Engineer: The target is the sulfur reduction protein DsrE from Gammaproteobacteria.
Target sequence: MTISNTKKDILVFAISDHAEAMRVAAGLTIFGHRVSCIFVDRHIEENAETIENAELLELCEIEPLSILDDANMQQIDQVQFRAELDKSNHILTI
Starting binder, a nanobody numbered sequentially along the chain shown: QVQLQESGGGLVQAGGSLRLSCAVSGSIYEILAYGWYRQAPGKQREFVASINYDGEINYRDSVKGRFTISRDNAKNTVYLQMNSLKPEDTAVYYCNAWIQRSPDSLDWYAYWGQGTQVTVSS

This is the structural model for those sequences.
Amino acid sequence: MTISNTKKDILVFAISDHAEAMRVAAGLTIFGHRVSCIFVDRHIEENAETIENAELLELCEIEPLSILDDANMQQIDQVQFRAELDKSNHILTI
Amino acid sequence: QVQLQESGGGLVQAGGSLRLSCAVSGSIYEILAYGWYRQAPGKQREFVASINYDGEINYRDSVKGRFTISRDNAKNTVYLQMNSLKPEDTAVYYCNAWIQRSPDSLDWYAYWGQGTQVTVSS
């Protein structure tokens, strides 16, 4: 199975595996997609893998977002969260 | 196991040229993108150039017109031709590749080379 050739606005929810969510989000930009990554359930795990993958997100110009008050991420409120949902064509939960 | 091996770095006078190469070896299904990044002492790693599977090429503004990225898909190799080199181009240059390891969706990973030093003297 391959990713669609049609450019999409993809929202990645980081829930179960933060490092995996970051890796997948960064890689989706290779296909020309516009990608947002939102952490919803807890603060970013802090380990070597998530630190490395945060650099990948920065290099891909993806700013990690959270509805939580997390010093390492830009916090978004419910209005901003709804706006991210409304502009997305596709949602991945990881 | 996937490995990236850079070569072609060295010392060159301002105005000179160098050609970097990066060969990808190991178990791969498809290379989705190649990139060149660089890091000068005390600075963060920065983007230089990329070439994606569909042929799309991007450059950092400061290198446009001077650097050219290219690839040889038969050899799994990416190149960076660097012309009109300036002292501010001095850095360790890293190749990067996004590699799909199997036909499965989302099975792509970023791999980095060890870096090759480029030094441009005034």
Every structure discussed here, and every verdict on binding, is computed by a model, not measured at the bench.

Engineer: The first step pairs E30S in CDR1 with R101P in CDR3. Neither Glu30 nor Arg101 holds a steady contact with the target. What happens?

Analyst: The pair is predicted to strongly destabilize the complex, so the starting sequence remains the working design. The variant has no reliable modelled pose, and the old contacts don't explain the loss. One possibility is that proline, which restricts the backbone, reshapes CDR3.

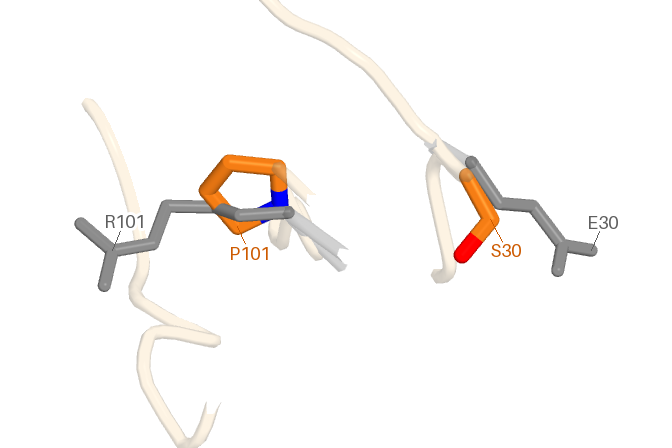
E30S and R101P laid onto the starting design's pose, with old side chains gray and new ones orange; no target residue is close enough to be drawn. Each close-up shows one of several predicted models, with close polar atoms joined by dashes; some don't hold up in repeat predictions, and the text doesn't count them.

Engineer: Next come N52R and D54Y in CDR2 with P103N and S105I in CDR3. The Asn52 side chain hydrogen-bonds to the backbone of the target's Ile30; the other three touch nothing steadily. Does the complex tolerate all four?

Analyst: No, a large destabilization is predicted, and none of the four is kept. The new contacts can't be read with confidence. Arginine is much longer than asparagine and charged, so losing the bond to Ile30 may contribute, but the step doesn't separate the four mutations.

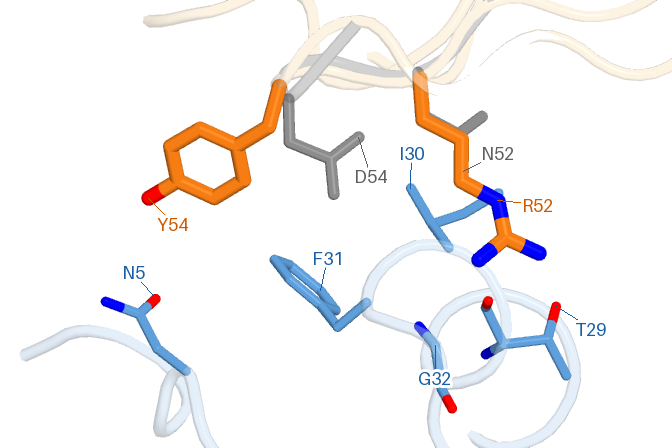
N52R and D54Y laid onto the earlier design's pose, near target residues Asn5, Thr29, Ile30, Phe31 and Gly32.

Engineer: Now two CDR3 mutations, L106I and Y109K. Leu106 packs against the target's Val24, and its backbone hydrogen-bonds to Arg23. Tyr109 lies against Arg23 too. How does this pair fare?

Analyst: It is predicted to destabilize the complex strongly, and the working design stands. No dependable pose shows what replaces the old contacts. Lysine gives up tyrosine's aromatic ring and brings a positive charge towards the positive Arg23, a likely handicap, though L106I may share the blame.

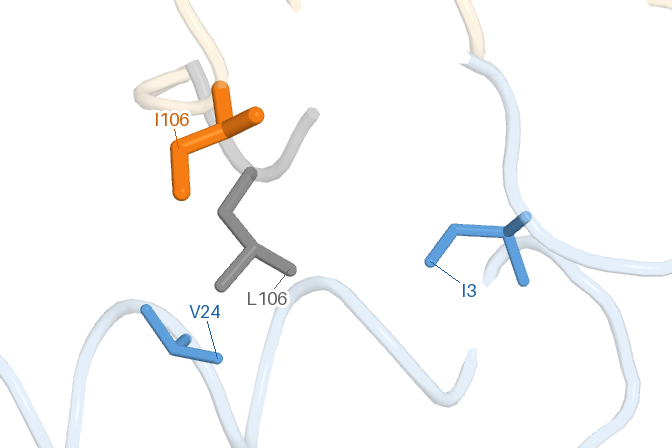
L106I laid onto the earlier design's pose, near target residues Ile3 and Val24.

Engineer: What about L32I in CDR1 with Y109L in CDR3? Leu32 packs on the target's Phe31, and Tyr109 on Arg23.

Analyst: Again the complex is predicted to be strongly destabilized, and both mutations are dropped. The model is too unsure of the pose to name new contacts. Leucine carries no charge to repel Arg23, but it also lacks the aromatic ring, which may be what is missed at 109.

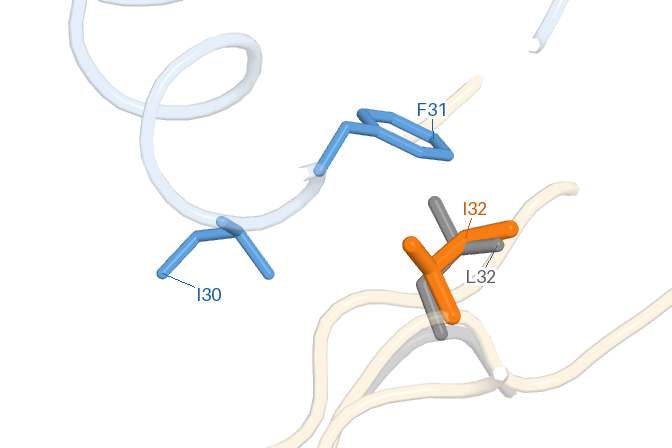
L32I, near target residues Ile30 and Phe31.

Engineer: This step changes four residues: L32F in CDR1, Y53K in CDR2, and P103L and D104R in CDR3. Leu32 packs on Phe31, and Tyr53 on both Ile30 and Phe31. Pro103 and Asp104 have no steady contact.

Analyst: A strong destabilization is predicted, so the working design is unchanged. The new arrangement is not modelled reliably. Replacing an aromatic residue with charged lysine beside two hydrophobic target residues is a plausible cost, but the other three mutations can't be cleared.

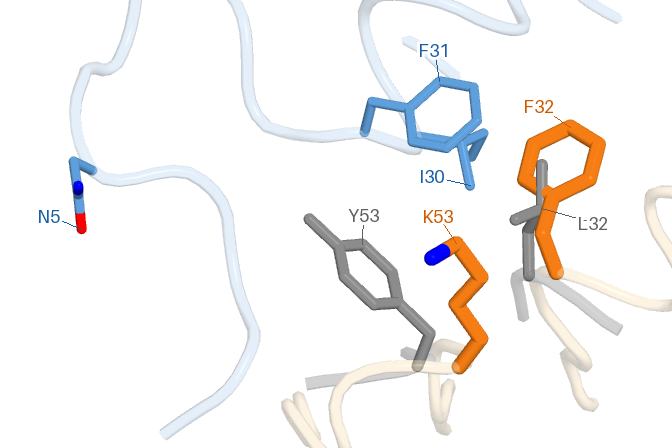
L32F and Y53K, near target residues Asn5, Ile30 and Phe31.

Engineer: Then L32F returns, with S105T, L106M and W108Y in CDR3. Trp108 packs on the target's Val24, Gly27, Leu28 and Phe31, and its backbone hydrogen-bonds to Arg23. Leu32 and Leu106 keep the contacts already described, and Ser105 has none.

Analyst: This group is predicted to destabilize the complex, plainly but less severely than the steps before it. Nothing is carried forward, and the pose is not trustworthy. Tyrosine puts a polar hydroxyl where tryptophan met a largely hydrophobic surface, which may hurt.

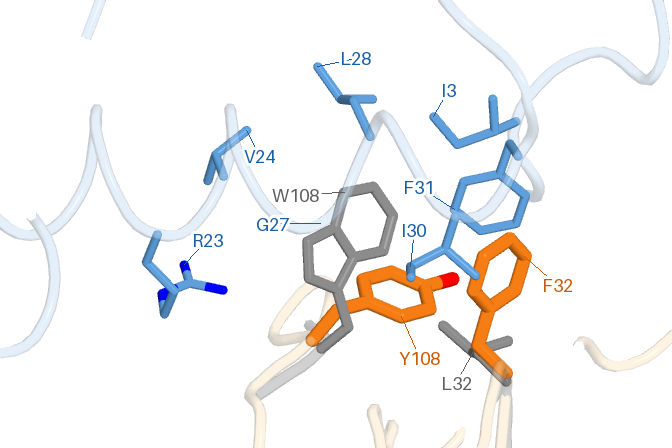
W108Y and L32F laid onto the earlier design's pose, near target residues Ile3, Arg23, Val24, Gly27, Leu28, Ile30 and Phe31.

Engineer: Position 108 changes again, this time as W108F, together with S105R. Trp108 has the contacts just listed, and Ser105 still touches nothing steadily.

Analyst: This pair is predicted to stabilize the complex, so Arg105 and Phe108 both enter the working design. Phe108 keeps every contact Trp108 had, including the backbone bond to Arg23. Arg105 gains no steady contact, and Leu106 loses its packing on Val24. Phenylalanine is smaller but still aromatic and hydrophobic, which fits the retained contacts; they don't explain the improvement itself.

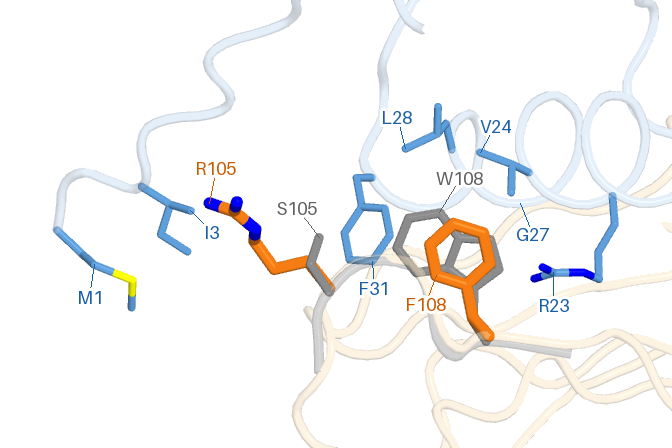
W108F and S105R, near target residues Met1, Ile3, Arg23, Val24, Gly27, Leu28 and Phe31.

Engineer: From there, L32V in CDR1 and A110S in CDR3. Leu32 packs on Phe31, and Ala110 on the target's Leu56. Is trimming one and adding a hydroxyl to the other acceptable?

Analyst: The predictions say it strongly destabilizes the complex, and the working design keeps Leu32 and Ala110. No pose is firm enough to compare contacts. Valine is shorter than leucine and serine more polar than alanine, so either could weaken hydrophobic packing.

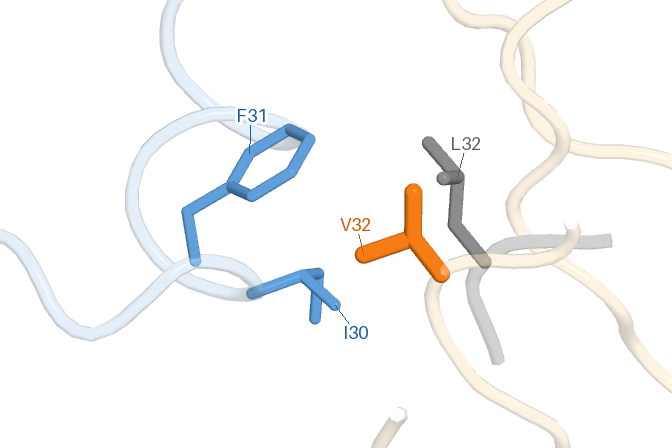
L32V, near target residues Ile30 and Phe31.

Engineer: The next two mutations are N58K in CDR2 and P103N in CDR3. Neither Asn58 nor Pro103 makes a steady contact.

Analyst: Together they are predicted to stabilize the complex, and the working design takes on Lys58 and Asn103. Neither new residue touches the target steadily, so the contacts leave the gain unexplained. P103N also appeared in the failed four-mutation step with N52R, so its effect may depend on its companions or on the rest of the design.

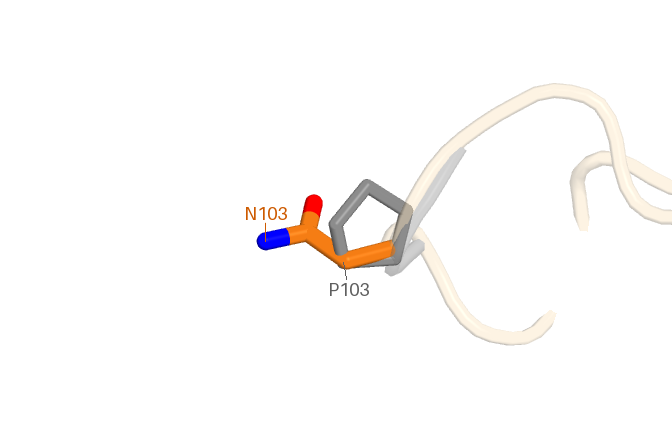
P103N; no target residue is close enough to be drawn.

Engineer: Four CDR3 mutations now: W98K, L106F, F108H and Y109Q. Trp98 packs on the target's Ala26, Gly27, Ile30 and Leu56. Leu106 has its backbone bond to Arg23, Phe108 its hydrophobic contacts and backbone bond, and Tyr109 its packing on Arg23.

Analyst: The complex is predicted to be strongly destabilized, and all four are rejected. The resulting pose is not reliable. Lysine for tryptophan swaps a large aromatic surface for a charged chain among mostly hydrophobic neighbors, a probable loss, though three other contact residues change with it.

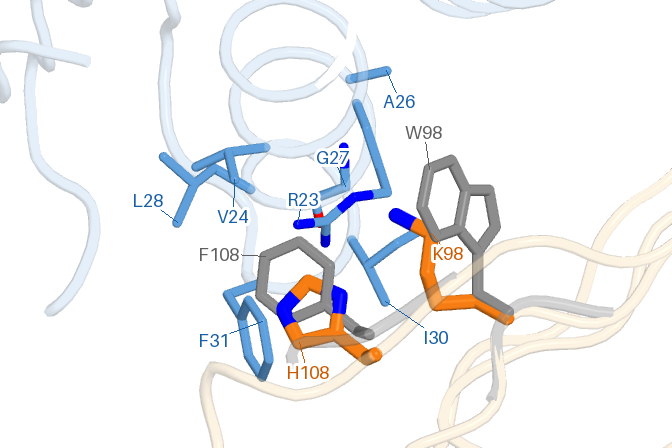
F108H and W98K laid onto the earlier design's pose, near target residues Arg23, Val24, Ala26, Gly27, Leu28, Ile30 and Phe31.

Engineer: How about L32Y with F108D? Leu32 packs on Phe31, while Phe108 reaches Val24, Gly27, Leu28 and Phe31 and has its backbone bond to Arg23.

Analyst: It fails by a wide margin: the pair is predicted to destabilize the complex strongly, and the working design holds. There is no clear new pose. Aspartate is small and charged, a poor match for the hydrophobic residues Phe108 meets, even with Arg23 nearby.

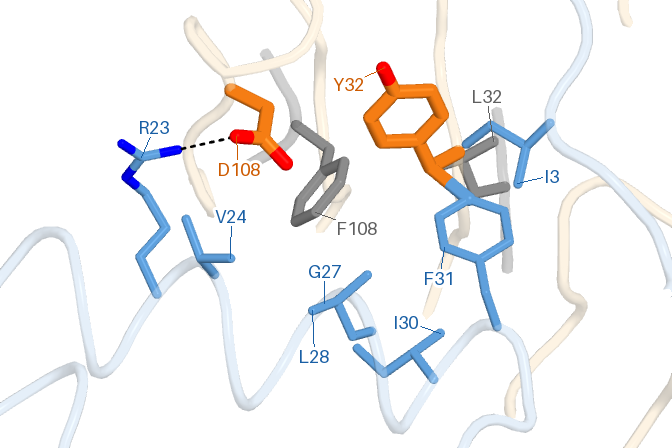
F108D and L32Y, near target residues Ile3, Arg23, Val24, Gly27, Leu28, Ile30 and Phe31.

Engineer: Consider L32E in CDR1, N52H in CDR2, and L106I and F108Y in CDR3. All four residues make contact: Leu32 with Phe31, Asn52 with the Ile30 backbone, Leu106 with Arg23 through its backbone, and Phe108 as before.

Analyst: The set is predicted to strongly destabilize the complex, and none is adopted. Contacts can't be assigned with confidence. Glutamate places a charge where leucine met Phe31, a reasonable suspect among several.

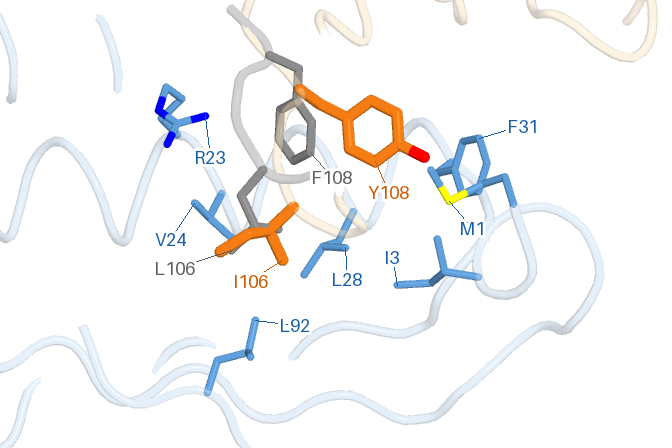
F108Y and L106I, near target residues Met1, Ile3, Arg23, Val24, Leu28, Phe31 and Leu92.

Engineer: Here L32I and A33G in CDR1 join N52S in CDR2 and Y109L in CDR3. Ala33 packs on Ile30; Leu32, Asn52 and Tyr109 touch Phe31, the Ile30 backbone and Arg23 respectively.

Analyst: A strong destabilization is predicted, and the working design stays put. This time the contacts are readable. Ile32 still packs on Phe31, but Gly33 has only a faint contact with Ile30, Ser52 loses the hydrogen bond, and Leu109 has little hold on Arg23. The binder's Glu56 gains a salt bridge with the target's Lys7, which doesn't make up for the rest. Smaller side chains at 33 and 52 probably reach less of the target.

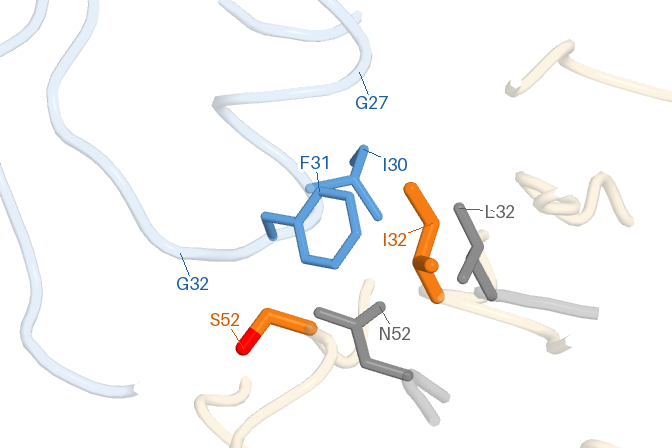
L32I and N52S, near target residues Gly27, Ile30, Phe31 and Gly32.

Engineer: Y34M in CDR1, E56D in CDR2, and D107N and A110P in CDR3 come together. Only Ala110 has a steady contact, with Leu56.

Analyst: This group is predicted to stabilize the complex, and all four mutations are carried forward. Pro110 packs on Arg23 as well as Leu56; the other three new residues still touch nothing steadily. Elsewhere, Trp98 gains Arg23, Ala33 moves from Ile30 to Phe31, and Tyr53 loses Phe31. The binder's Arg45 trades its salt bridge with the target's Glu55 for packing on Leu59. Proline's larger nonpolar surface may help at 110, but the step doesn't isolate it.

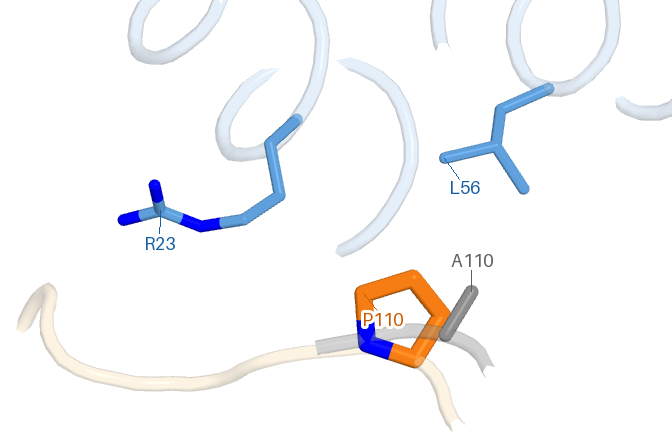
A110P, near target residues Arg23 and Leu56.

Engineer: Next, D54F in CDR2 and L106G in CDR3. Asp54 now packs on the target's Asn5, and Leu106 again packs on Val24 alongside its backbone bond to Arg23.

Analyst: Despite new contacts, the pair is predicted to strongly destabilize the complex, and neither is kept. Phe54 touches Asn5, Thr6, Lys7, Phe31, Gly32 and His33. Gly106 loses both Val24 and Arg23, gaining only a backbone bond to Met1, while Trp98 loses Phe31 and Arg45 loses Leu59. Glycine has no side chain to pack on Val24, which may outweigh what Phe54 adds.

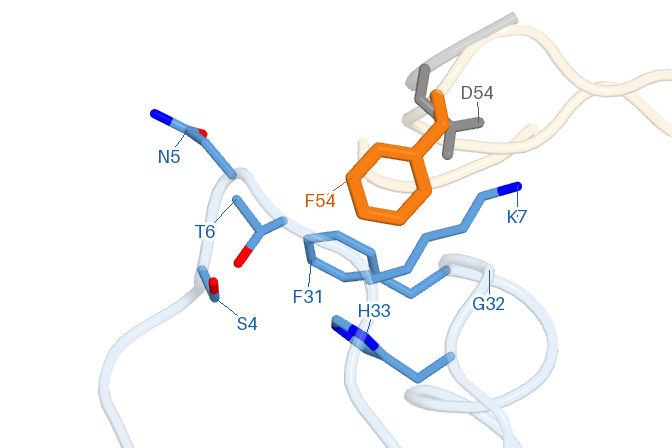
D54F, with the old binder laid onto the new pose, near target residues Ser4, Asn5, Thr6, Lys7, Phe31, Gly32 and His33.

Engineer: And F108N with P110I, both in CDR3? Phe108 has its hydrophobic contacts and the backbone bond to Arg23; Pro110 packs on Arg23 and Leu56.

Analyst: They are predicted to destabilize the complex strongly, so Phe108 and Pro110 stay. The pose is too uncertain to show new contacts. Asparagine is polar and lacks an aromatic ring, a likely mismatch at 108; the part played by P110I is unclear.

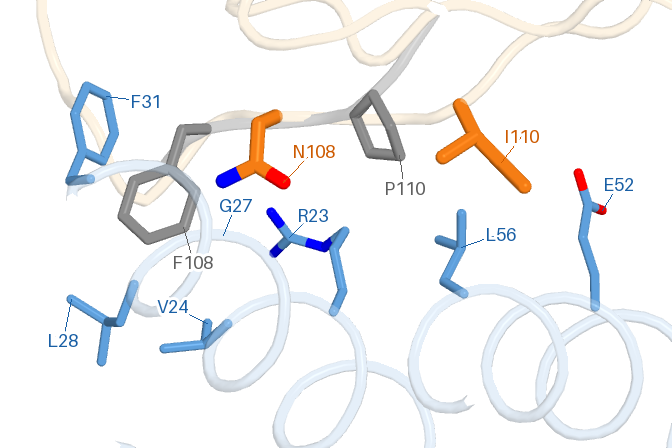
F108N and P110I, near target residues Arg23, Val24, Gly27, Leu28, Phe31, Glu52 and Leu56.

Engineer: Which design is the overall best?

Analyst: The working design after the step that brought in A110P. It carries Y34M, E56D, N58K, P103N, S105R, D107N, W108F and A110P, and is predicted to stabilize the complex strongly relative to the start.
Final sequence: QVQLQESGGGLVQAGGSLRLSCAVSGSIYEILAMGWYRQAPGKQREFVASINYDGDIKYRDSVKGRFTISRDNAKNTVYLQMNSLKPEDTAVYYCNAWIQRSNDRLNFYPYWGQGTQVTVSS

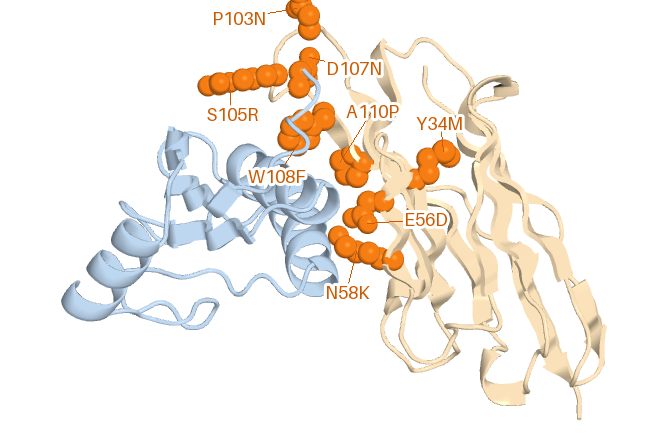
The whole final complex, target pale blue and binder pale orange, with the side chains that differ from the start as orange spheres.

Engineer: So what does this target want from a binder?

Analyst: The predictions favor a hydrophobic, partly aromatic surface against the target's Val24, Gly27, Leu28, Ile30, Phe31, Leu56 and Leu59. CDR3 carries most of it. Position 108 has the clearest pattern: tryptophan and phenylalanine appear in favorable designs, while every step with tyrosine, histidine, aspartate or asparagine there fails. Keep Trp98 as a broad aromatic contact, and Leu106 for Val24 and the backbone bond to Arg23. Keep Tyr109 beside Arg23, since lysine, leucine and glutamine all sit in failed steps. Proline is the favored choice at 110.

Engineer: And the other loops?

Analyst: In CDR1, keep Leu32 and the small Ala33; no replacement tried at either is in a successful step. In CDR2, keep Asn52, whose side chain bonds to the Ile30 backbone, and Tyr53. Avoid putting charge or extra polarity into the hydrophobic contacts, and don't count contacts alone, as D54F with L106G shows. Positions 58, 103 and 105 seem freer to change, though not to just anything. Most of these mutations were tested in company, so the lessons about single positions remain inferences.